# Changing a nanobody against a CTLH domain-containing protein

The target is a CTLH domain-containing protein from Acrocarpospora corrugata.

Target sequence: MAQDKAAEMLRNLVSFLRARSWNDSRRILDEHPELLYSAASDMLAIMIQDPQTTAMVYPGLSQAKRDPLLREHLGLLRRCREVGVGRAFAELEGR

Starting nanobody, numbered sequentially: QVQLVESGGGLVQAGGSLRLSCAASGSISSFFHIGWYRQAPGKERELVAAIFGSGRGKYYADSVKGRFTISRDNAKNTVYLQMNSLKPEDTAVYYCAALYLDEDYDYWGQGTQVTVSS

In silico complex, binder last:
Amino acid sequence: MAQDKAAEMLRNLVSFLRARSWNDSRRILDEHPELLYSAASDMLAIMIQDPQTTAMVYPGLSQAKRDPLLREHLGLLRRCREVGVGRAFAELEGR
Amino acid sequence: QVQLVESGGGLVQAGGSLRLSCAASGSISSFFHIGWYRQAPGKERELVAAIFGSGRGKYYADSVKGRFTISRDNAKNTVYLQMNSLKPEDTAVYYCAALYLDEDYDYWGQGTQVTVSS
Repeated sequence: MAQDKAAEMLRNLVSFLRARSWNDSRRILDEHPELLYSAASDMLAIMIQDPQTTAMVYPGLSQAKRDPLLREHLGLLRRCREVGVGRAFAELEGR
Repeated sequence: QVQLVESGGGLVQAGGSLRLSCAASGSISSFFHIGWYRQAPGKERELVAAIFGSGRGKYYADSVKGRFTISRDNAKNTVYLQMNSLKPEDTAVYYCAALYLDEDYDYWGQGTQVTVSS
């Protein structure tokens, strides 16, 4: 069955949040540029306010560990929109 | 297996209102996300509004903010889309869809037509 691009954006957002390395995070953004649209960051901002939903994304983490991780990814998406993926990840590696 | 059935579509004049329903055969609290999508002829399907598993998180596309409201009734396993101040550009087939994170497949209804005349 063919997957709809709009429906796939949310799955790709969760894959981005679950990436095990920043190299994988960058690869996911390069492959799925729709994650740079405001819809993805808006959804992530909404999800952060809902611990029941974020527990589904990271079922093995406490809320105290999930919140900083989710906010870091939100900040990264927003920065990628401001300066481009390459520059944003270069800034991240310089930390 | 989950089945989703949309209802409430129809023909309405611009400025009018419709309420869409999406009845689910399973618990809607178990979904990561349940949302309303629409597809107009010749256009790609777009997400219009969504509600996350707890019912607290709600998303709206910019084109419908302030006009559409998503809600749910857990006792009836039903998600609603209240559509107010309808415009001809809202004309589309509206689908509800539900997503579990641990599955590769989304659950989709068959769609309900909304036609807004000038």

All structures and outcomes here are computed predictions, untested by experiment.

## F32Y and G57S

Would F32Y with G57S alter predicted binding relative to the working design, initially the starting nanobody?

Prediction: Yes, binding is far weaker, and the changes are dropped. In CDR1, Phe32 lies against the target's Leu10, Val14, Met47, Thr53, Met56 and Val57, while Gly57 in CDR2 grazes Ile46 and Asp50. The variant cannot be placed reliably. A hydroxyl may suit that largely hydrophobic patch poorly, but either change could be responsible.

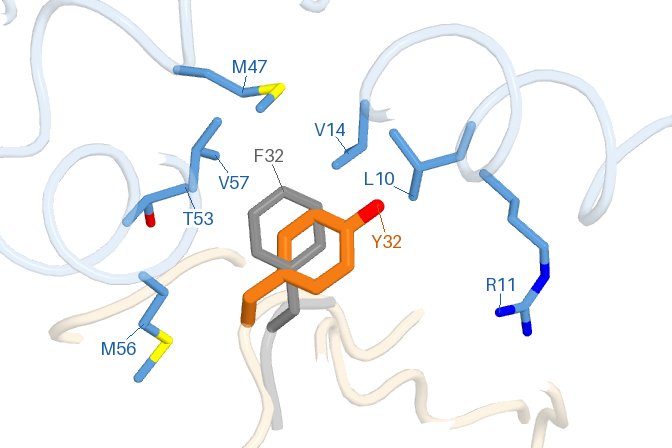
F32Y, old side chain gray and new orange, with target residues in blue, including Leu10, Val14, Met47 and Met56. These views use one predicted model apiece and draw its polar contacts as dashes; only those that persist from model to model count as bonds in the text.

## R56N and D104E

How does the variant with R56N and D104E fare against the working design?

Prediction: About equally, so neither is kept. Arg56 in CDR2 skims the target's Gln49, Asp50 and Pro51, and Asn56 only Asp50. In CDR3, Asp104 and Glu104 both brush the target's Arg11. These side chains seem peripheral.

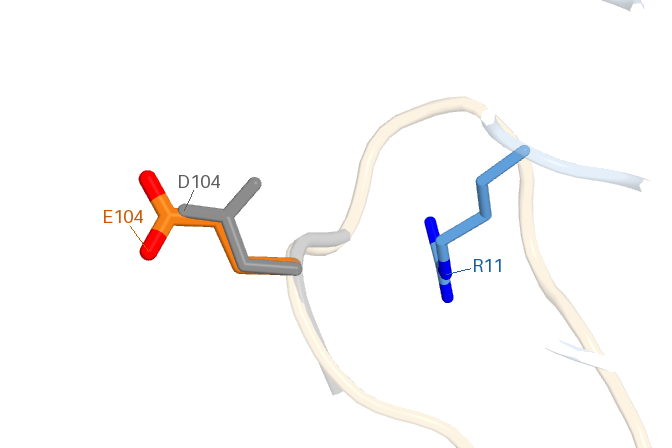
D104E beside the target's Arg11.

## G53L

What does G53L do to the modelled strength of the complex?

Prediction: It weakens it greatly and is discarded. Gly53 in CDR2 sits just against the target's Gln52 and Thr53. With leucine, no dependable arrangement emerges, suggesting too little room for a large side chain.

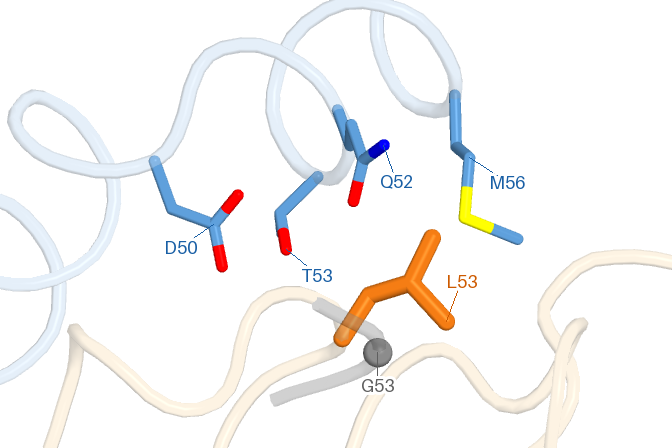
G53L with the target's Asp50, Gln52, Thr53 and Met56.

## S54G and Y100R

True or false: S54G with Y100R weakens predicted binding.

Prediction: False, binding strengthens, and this becomes the working design. Ser54 in CDR2 hydrogen-bonds to the target's Asp50 and rests on Gln52. Gly54 instead bonds through its backbone to Asp50 and Thr53, and neighboring positions 53, 55 and 56 gain backbone bonds there too. In CDR3, Arg100 forms a backbone bond to the target's Arg11, which Tyr100 only grazes. Glycine may let CDR2 settle closer, though the two changes' contributions cannot be separated.

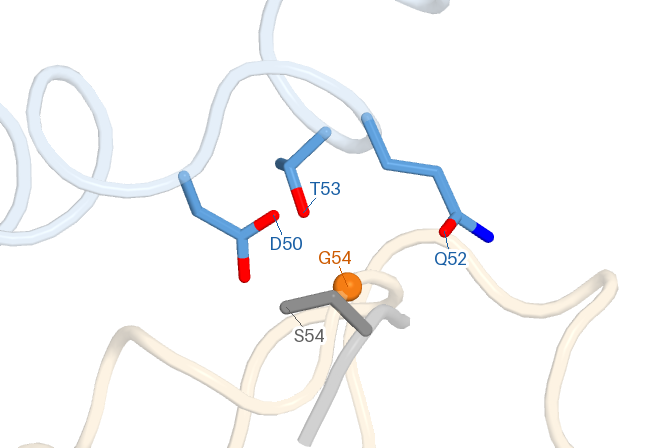
S54G with the target's Asp50, Gln52 and Thr53.

## G54R and Y105L

How would modelled binding shift with G54R and Y105L?

Prediction: It would likely weaken, so the working design stays. Arg54 trades glycine's backbone bonds for packing and a hydrogen bond with the target's Gln52, and binder residues 56 and 57 lose their bonds to Asp50. In CDR3, Leu105 loses Tyr105's backbone bond to the target's Arg11. Either loop could account for the decline.

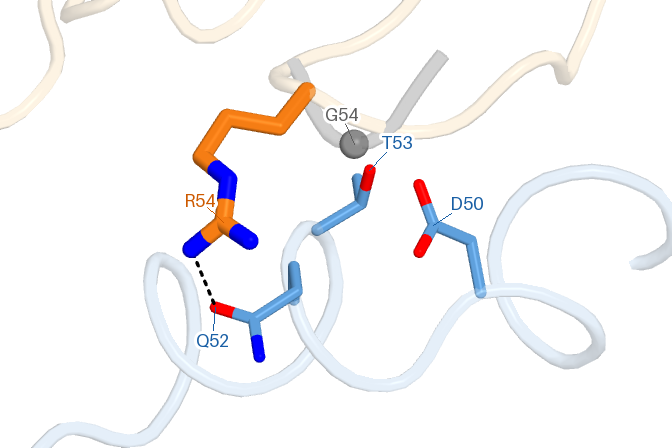
G54R with the target's Asp50, Gln52 and Thr53.

## G54L and Y105K

Would G54L with Y105K make any difference to predicted binding?

Prediction: Yes, it is weaker, and both are dropped. Leu54 leans on the target's Gln52, while the backbone bonds to Asp50 from binder positions 54, 55 and 57 disappear. Lys105 has no lasting contact, forfeiting the bond to Arg11. Again, both loops may contribute.

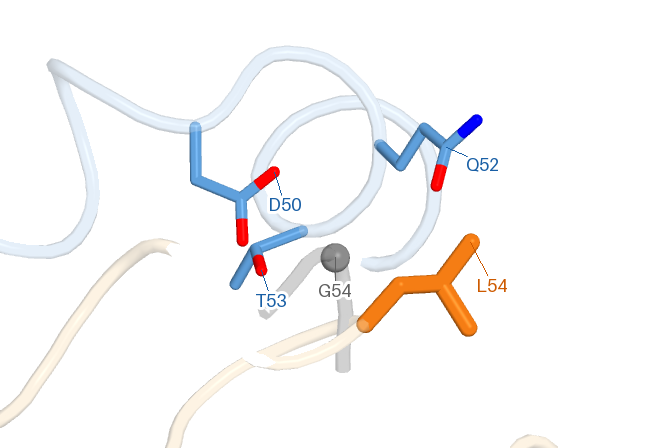
G54L with the target's Asp50, Gln52 and Thr53.

## L101F

How does the L101F variant compare with the working design?

Prediction: It fares far worse and is set aside. Leu101 in CDR3 nestles against the target's Val14, Met56 and Val57. Phenylalanine keeps these partners and adds Arg18, so the contacts do not explain the drop. The rigid ring may fit less comfortably.

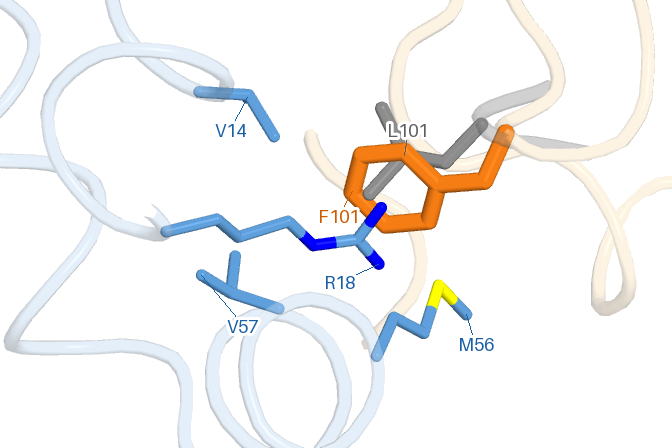
L101F with the target's Val14, Arg18, Met56 and Val57.

## S29G

What does S29G do to the complex's computed strength?

Prediction: Nothing notable, and serine stays. Ser29 in CDR1 brushes the target's Gln52 and Met56, and glycine only Met56. There seems little here to lose.

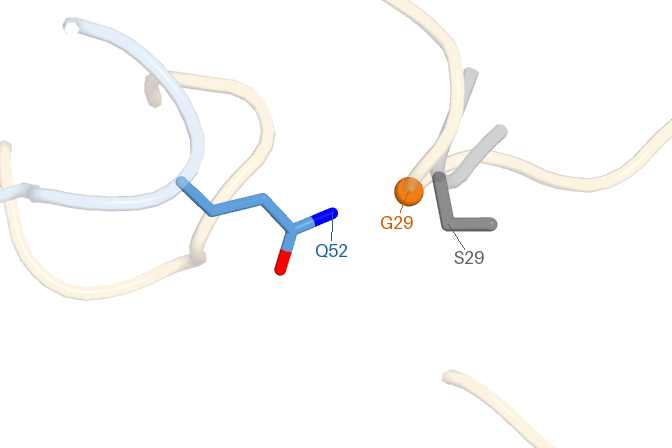
S29G near the target's Gln52.

## G53A

True or false: G53A lowers predicted affinity.

Prediction: False, affinity rises, and Ala53 joins the working design. It retains glycine's backbone bond to the target's Thr53 and adds packing against Gln52, Thr53 and Met56, although the binder's Gly54 loses its own bond to Thr53. A methyl group apparently fills a space too small for leucine.

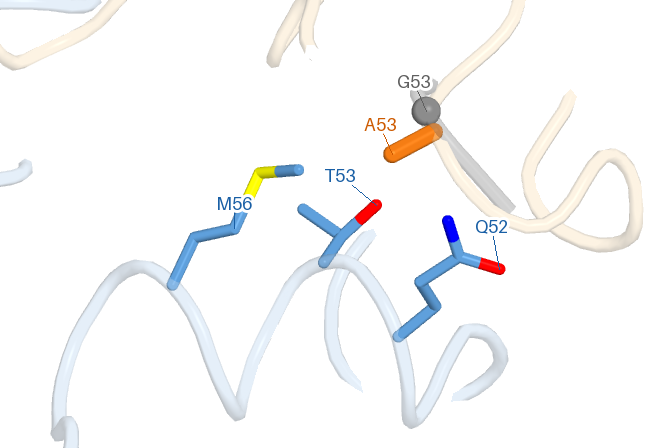
G53A with the target's Gln52, Thr53 and Met56.

## G54H

How would predicted binding respond to G54H?

Prediction: It would probably weaken sharply, so glycine stays. His54 rests on the target's Gln52 without glycine's backbone bond to Asp50, and the binder's Phe52 loses contact with Met43 and Asp50. This lone change supports the idea that bulk at 54 disturbs how CDR2 sits.

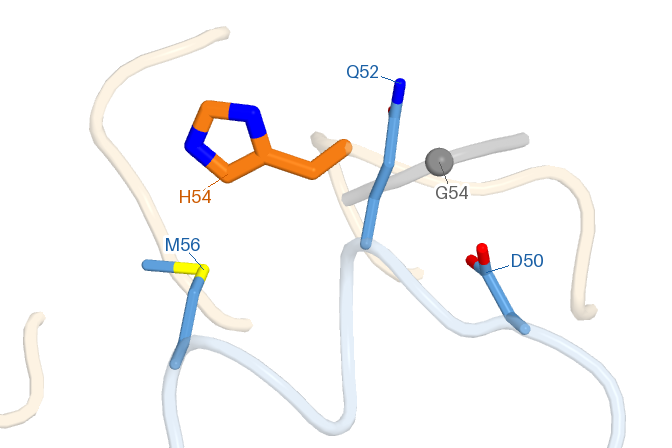
G54H with the target's Asp50, Gln52 and Met56.

## G55N

Would G55N leave modelled binding any different?

Prediction: Essentially no, and it is not adopted. Asn55 in CDR2 only skims the target's Asp50, losing glycine's backbone bond, and the binder's Arg56 loses its bond too. The binder's Phe52 gains contact with Leu10, which may compensate. Apparently not every bond to Asp50 is essential.

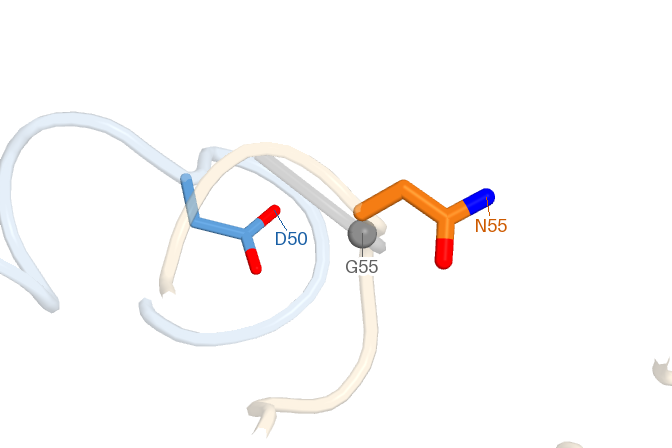
G55N beside the target's Asp50.

## H33L

How does the H33L variant fare beside the working design?

Prediction: Better, and it becomes the working design. His33 in CDR1 presses on the target's Leu10, whereas leucine hardly reaches it. The framework's Tyr37 gains a hydrogen bond to the target's Asp4. Removing a polar ring from hydrophobic surroundings may help, but the contacts give no clear explanation.

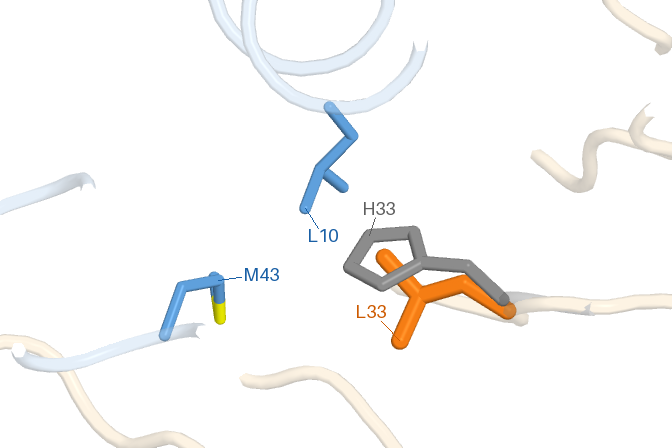
H33L with the target's Leu10 and Met43.

## L99R and E103F

What do L99R and E103F, both in CDR3, do to predicted binding?

Prediction: They weaken it and are dropped. Arg99 keeps leucine's contact with the target's Ala7 but brings positive charge near Arg11. Phe103 loses glutamate's backbone bond to Arg11, and the binder's Tyr105 also lets go. Repulsion and lost bonds are both plausible causes.

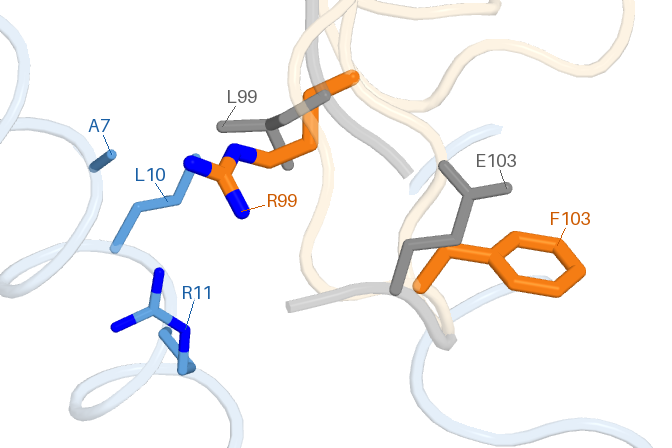
L99R and E103F with the target's Ala7, Leu10 and Arg11.

## A53E

True or false: A53E makes a weaker binder in the model.

Prediction: True, far weaker, so alanine stays. Glu53 still touches the target's Met56 but loses alanine's packing and backbone bond with Thr53. Like leucine, it is probably too large, and its charge may be unwelcome near the target's Asp50.

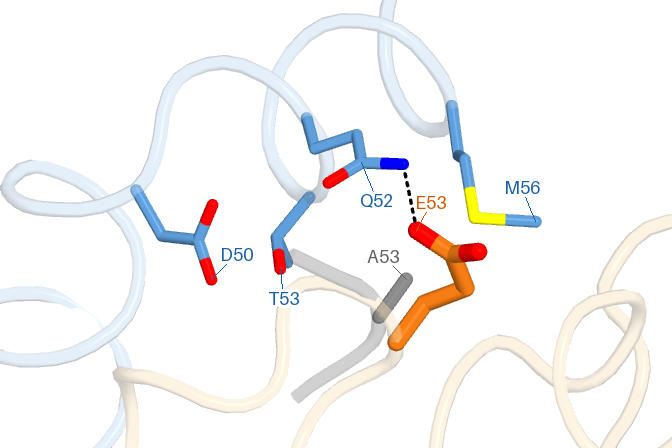
A53E with the target's Asp50, Gln52, Thr53 and Met56.

## F31D

How would computed binding shift with F31D?

Prediction: It would likely weaken greatly, and the change is rejected. Both Phe31 and Asp31 in CDR1 merely graze the target's Met56, yet neighboring Phe32 loses the target's Val14, Met47 and Thr53. Phe31 may support the loop shape that positions Phe32.

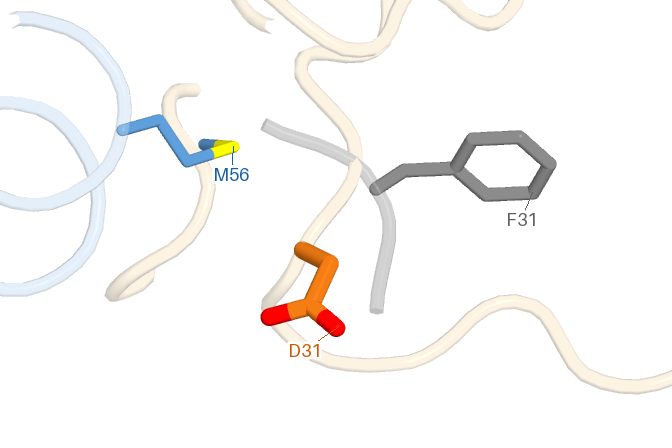
F31D near the target's Met56, with the old binder superimposed on the new pose.

## S29A

Would S29A alter predicted binding?

Prediction: Not appreciably, so serine remains. Alanine brushes the target's Gln52 and Met56 just as serine does, again suggesting that this hydroxyl matters little.

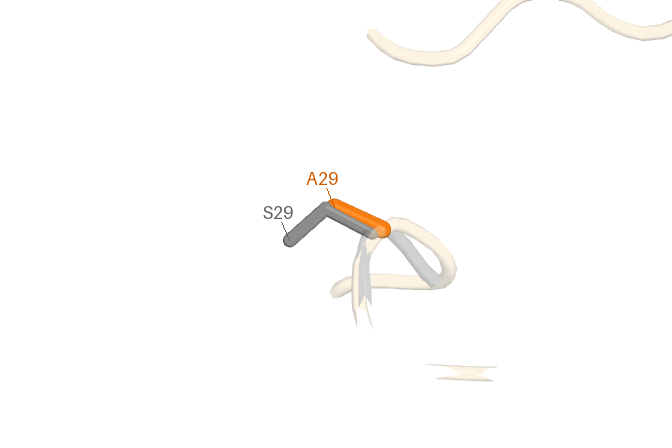
S29A, with no target residue near enough to draw.

## G57L and L99F

How does the variant with G57L and L99F compare with the working design?

Prediction: It fares far worse and is not kept. Leu57 exchanges glycine's backbone bond to the target's Asp50 for packing on Ile46, Gln49 and Asp50. Phe99 reaches beyond Ala7 to Leu10 and Arg11. Meanwhile, the binder's Phe32 loses Val14, and Ala53's backbone bond moves from Thr53 to Gln52. Added bulk at either position may displace the loops.

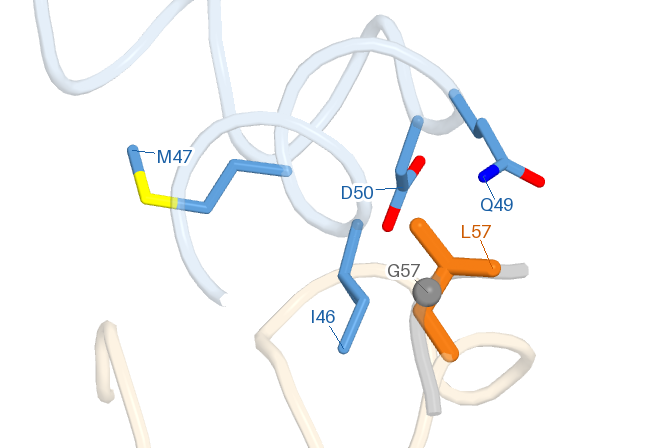
G57L with the target's Ile46, Met47, Gln49 and Asp50.

## The resulting design

The best design carries H33L, G53A, S54G and Y100R. It is predicted to bind far better than the starting nanobody, with a confidently modelled interface.

Final sequence: QVQLVESGGGLVQAGGSLRLSCAASGSISSFFLIGWYRQAPGKERELVAAIFAGGRGKYYADSVKGRFTISRDNAKNTVYLQMNSLKPEDTAVYYCAALRLDEDYDYWGQGTQVTVSS

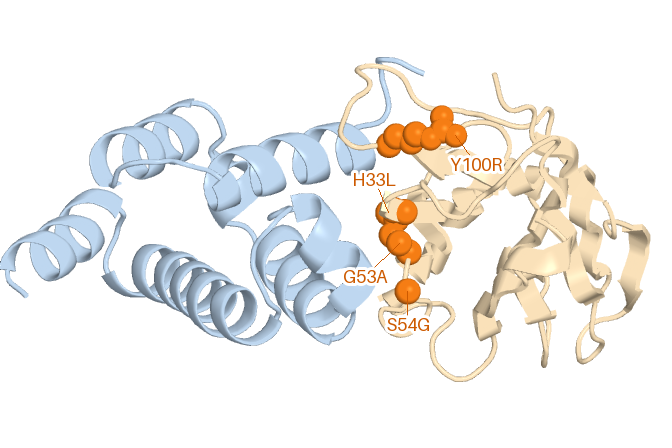
The final complex, target pale blue and binder pale orange, with changed side chains as orange spheres.

## What this target wants

The predictions favor hydrophobic side chains against the target's helices: binder Phe32 and Leu101 around Val14 and Met56, and Phe52 and Tyr59 around Met43 and Ile46. Behind these contacts, they favor keeping Phe31 and placing leucine at 33.

Near the target's Asp50 and Thr53, they favor a compact CDR2 that hydrogen-bonds through its backbone, with alanine at 53 and glycine at 54 and probably 57. The target's Arg11 takes backbone bonds from binder Arg100, Glu103 and Tyr105, plus a salt bridge from Asp106, while framework Tyr37 and Trp108 meet the target's Asp4.

Binder positions 29, 55, 56 and 104 tolerate the changes tried. The predictions disfavor bulk at 53 or 54, phenylalanine at 101, aspartate at 31 and, less certainly, tyrosine at 32 or positive charge at 99.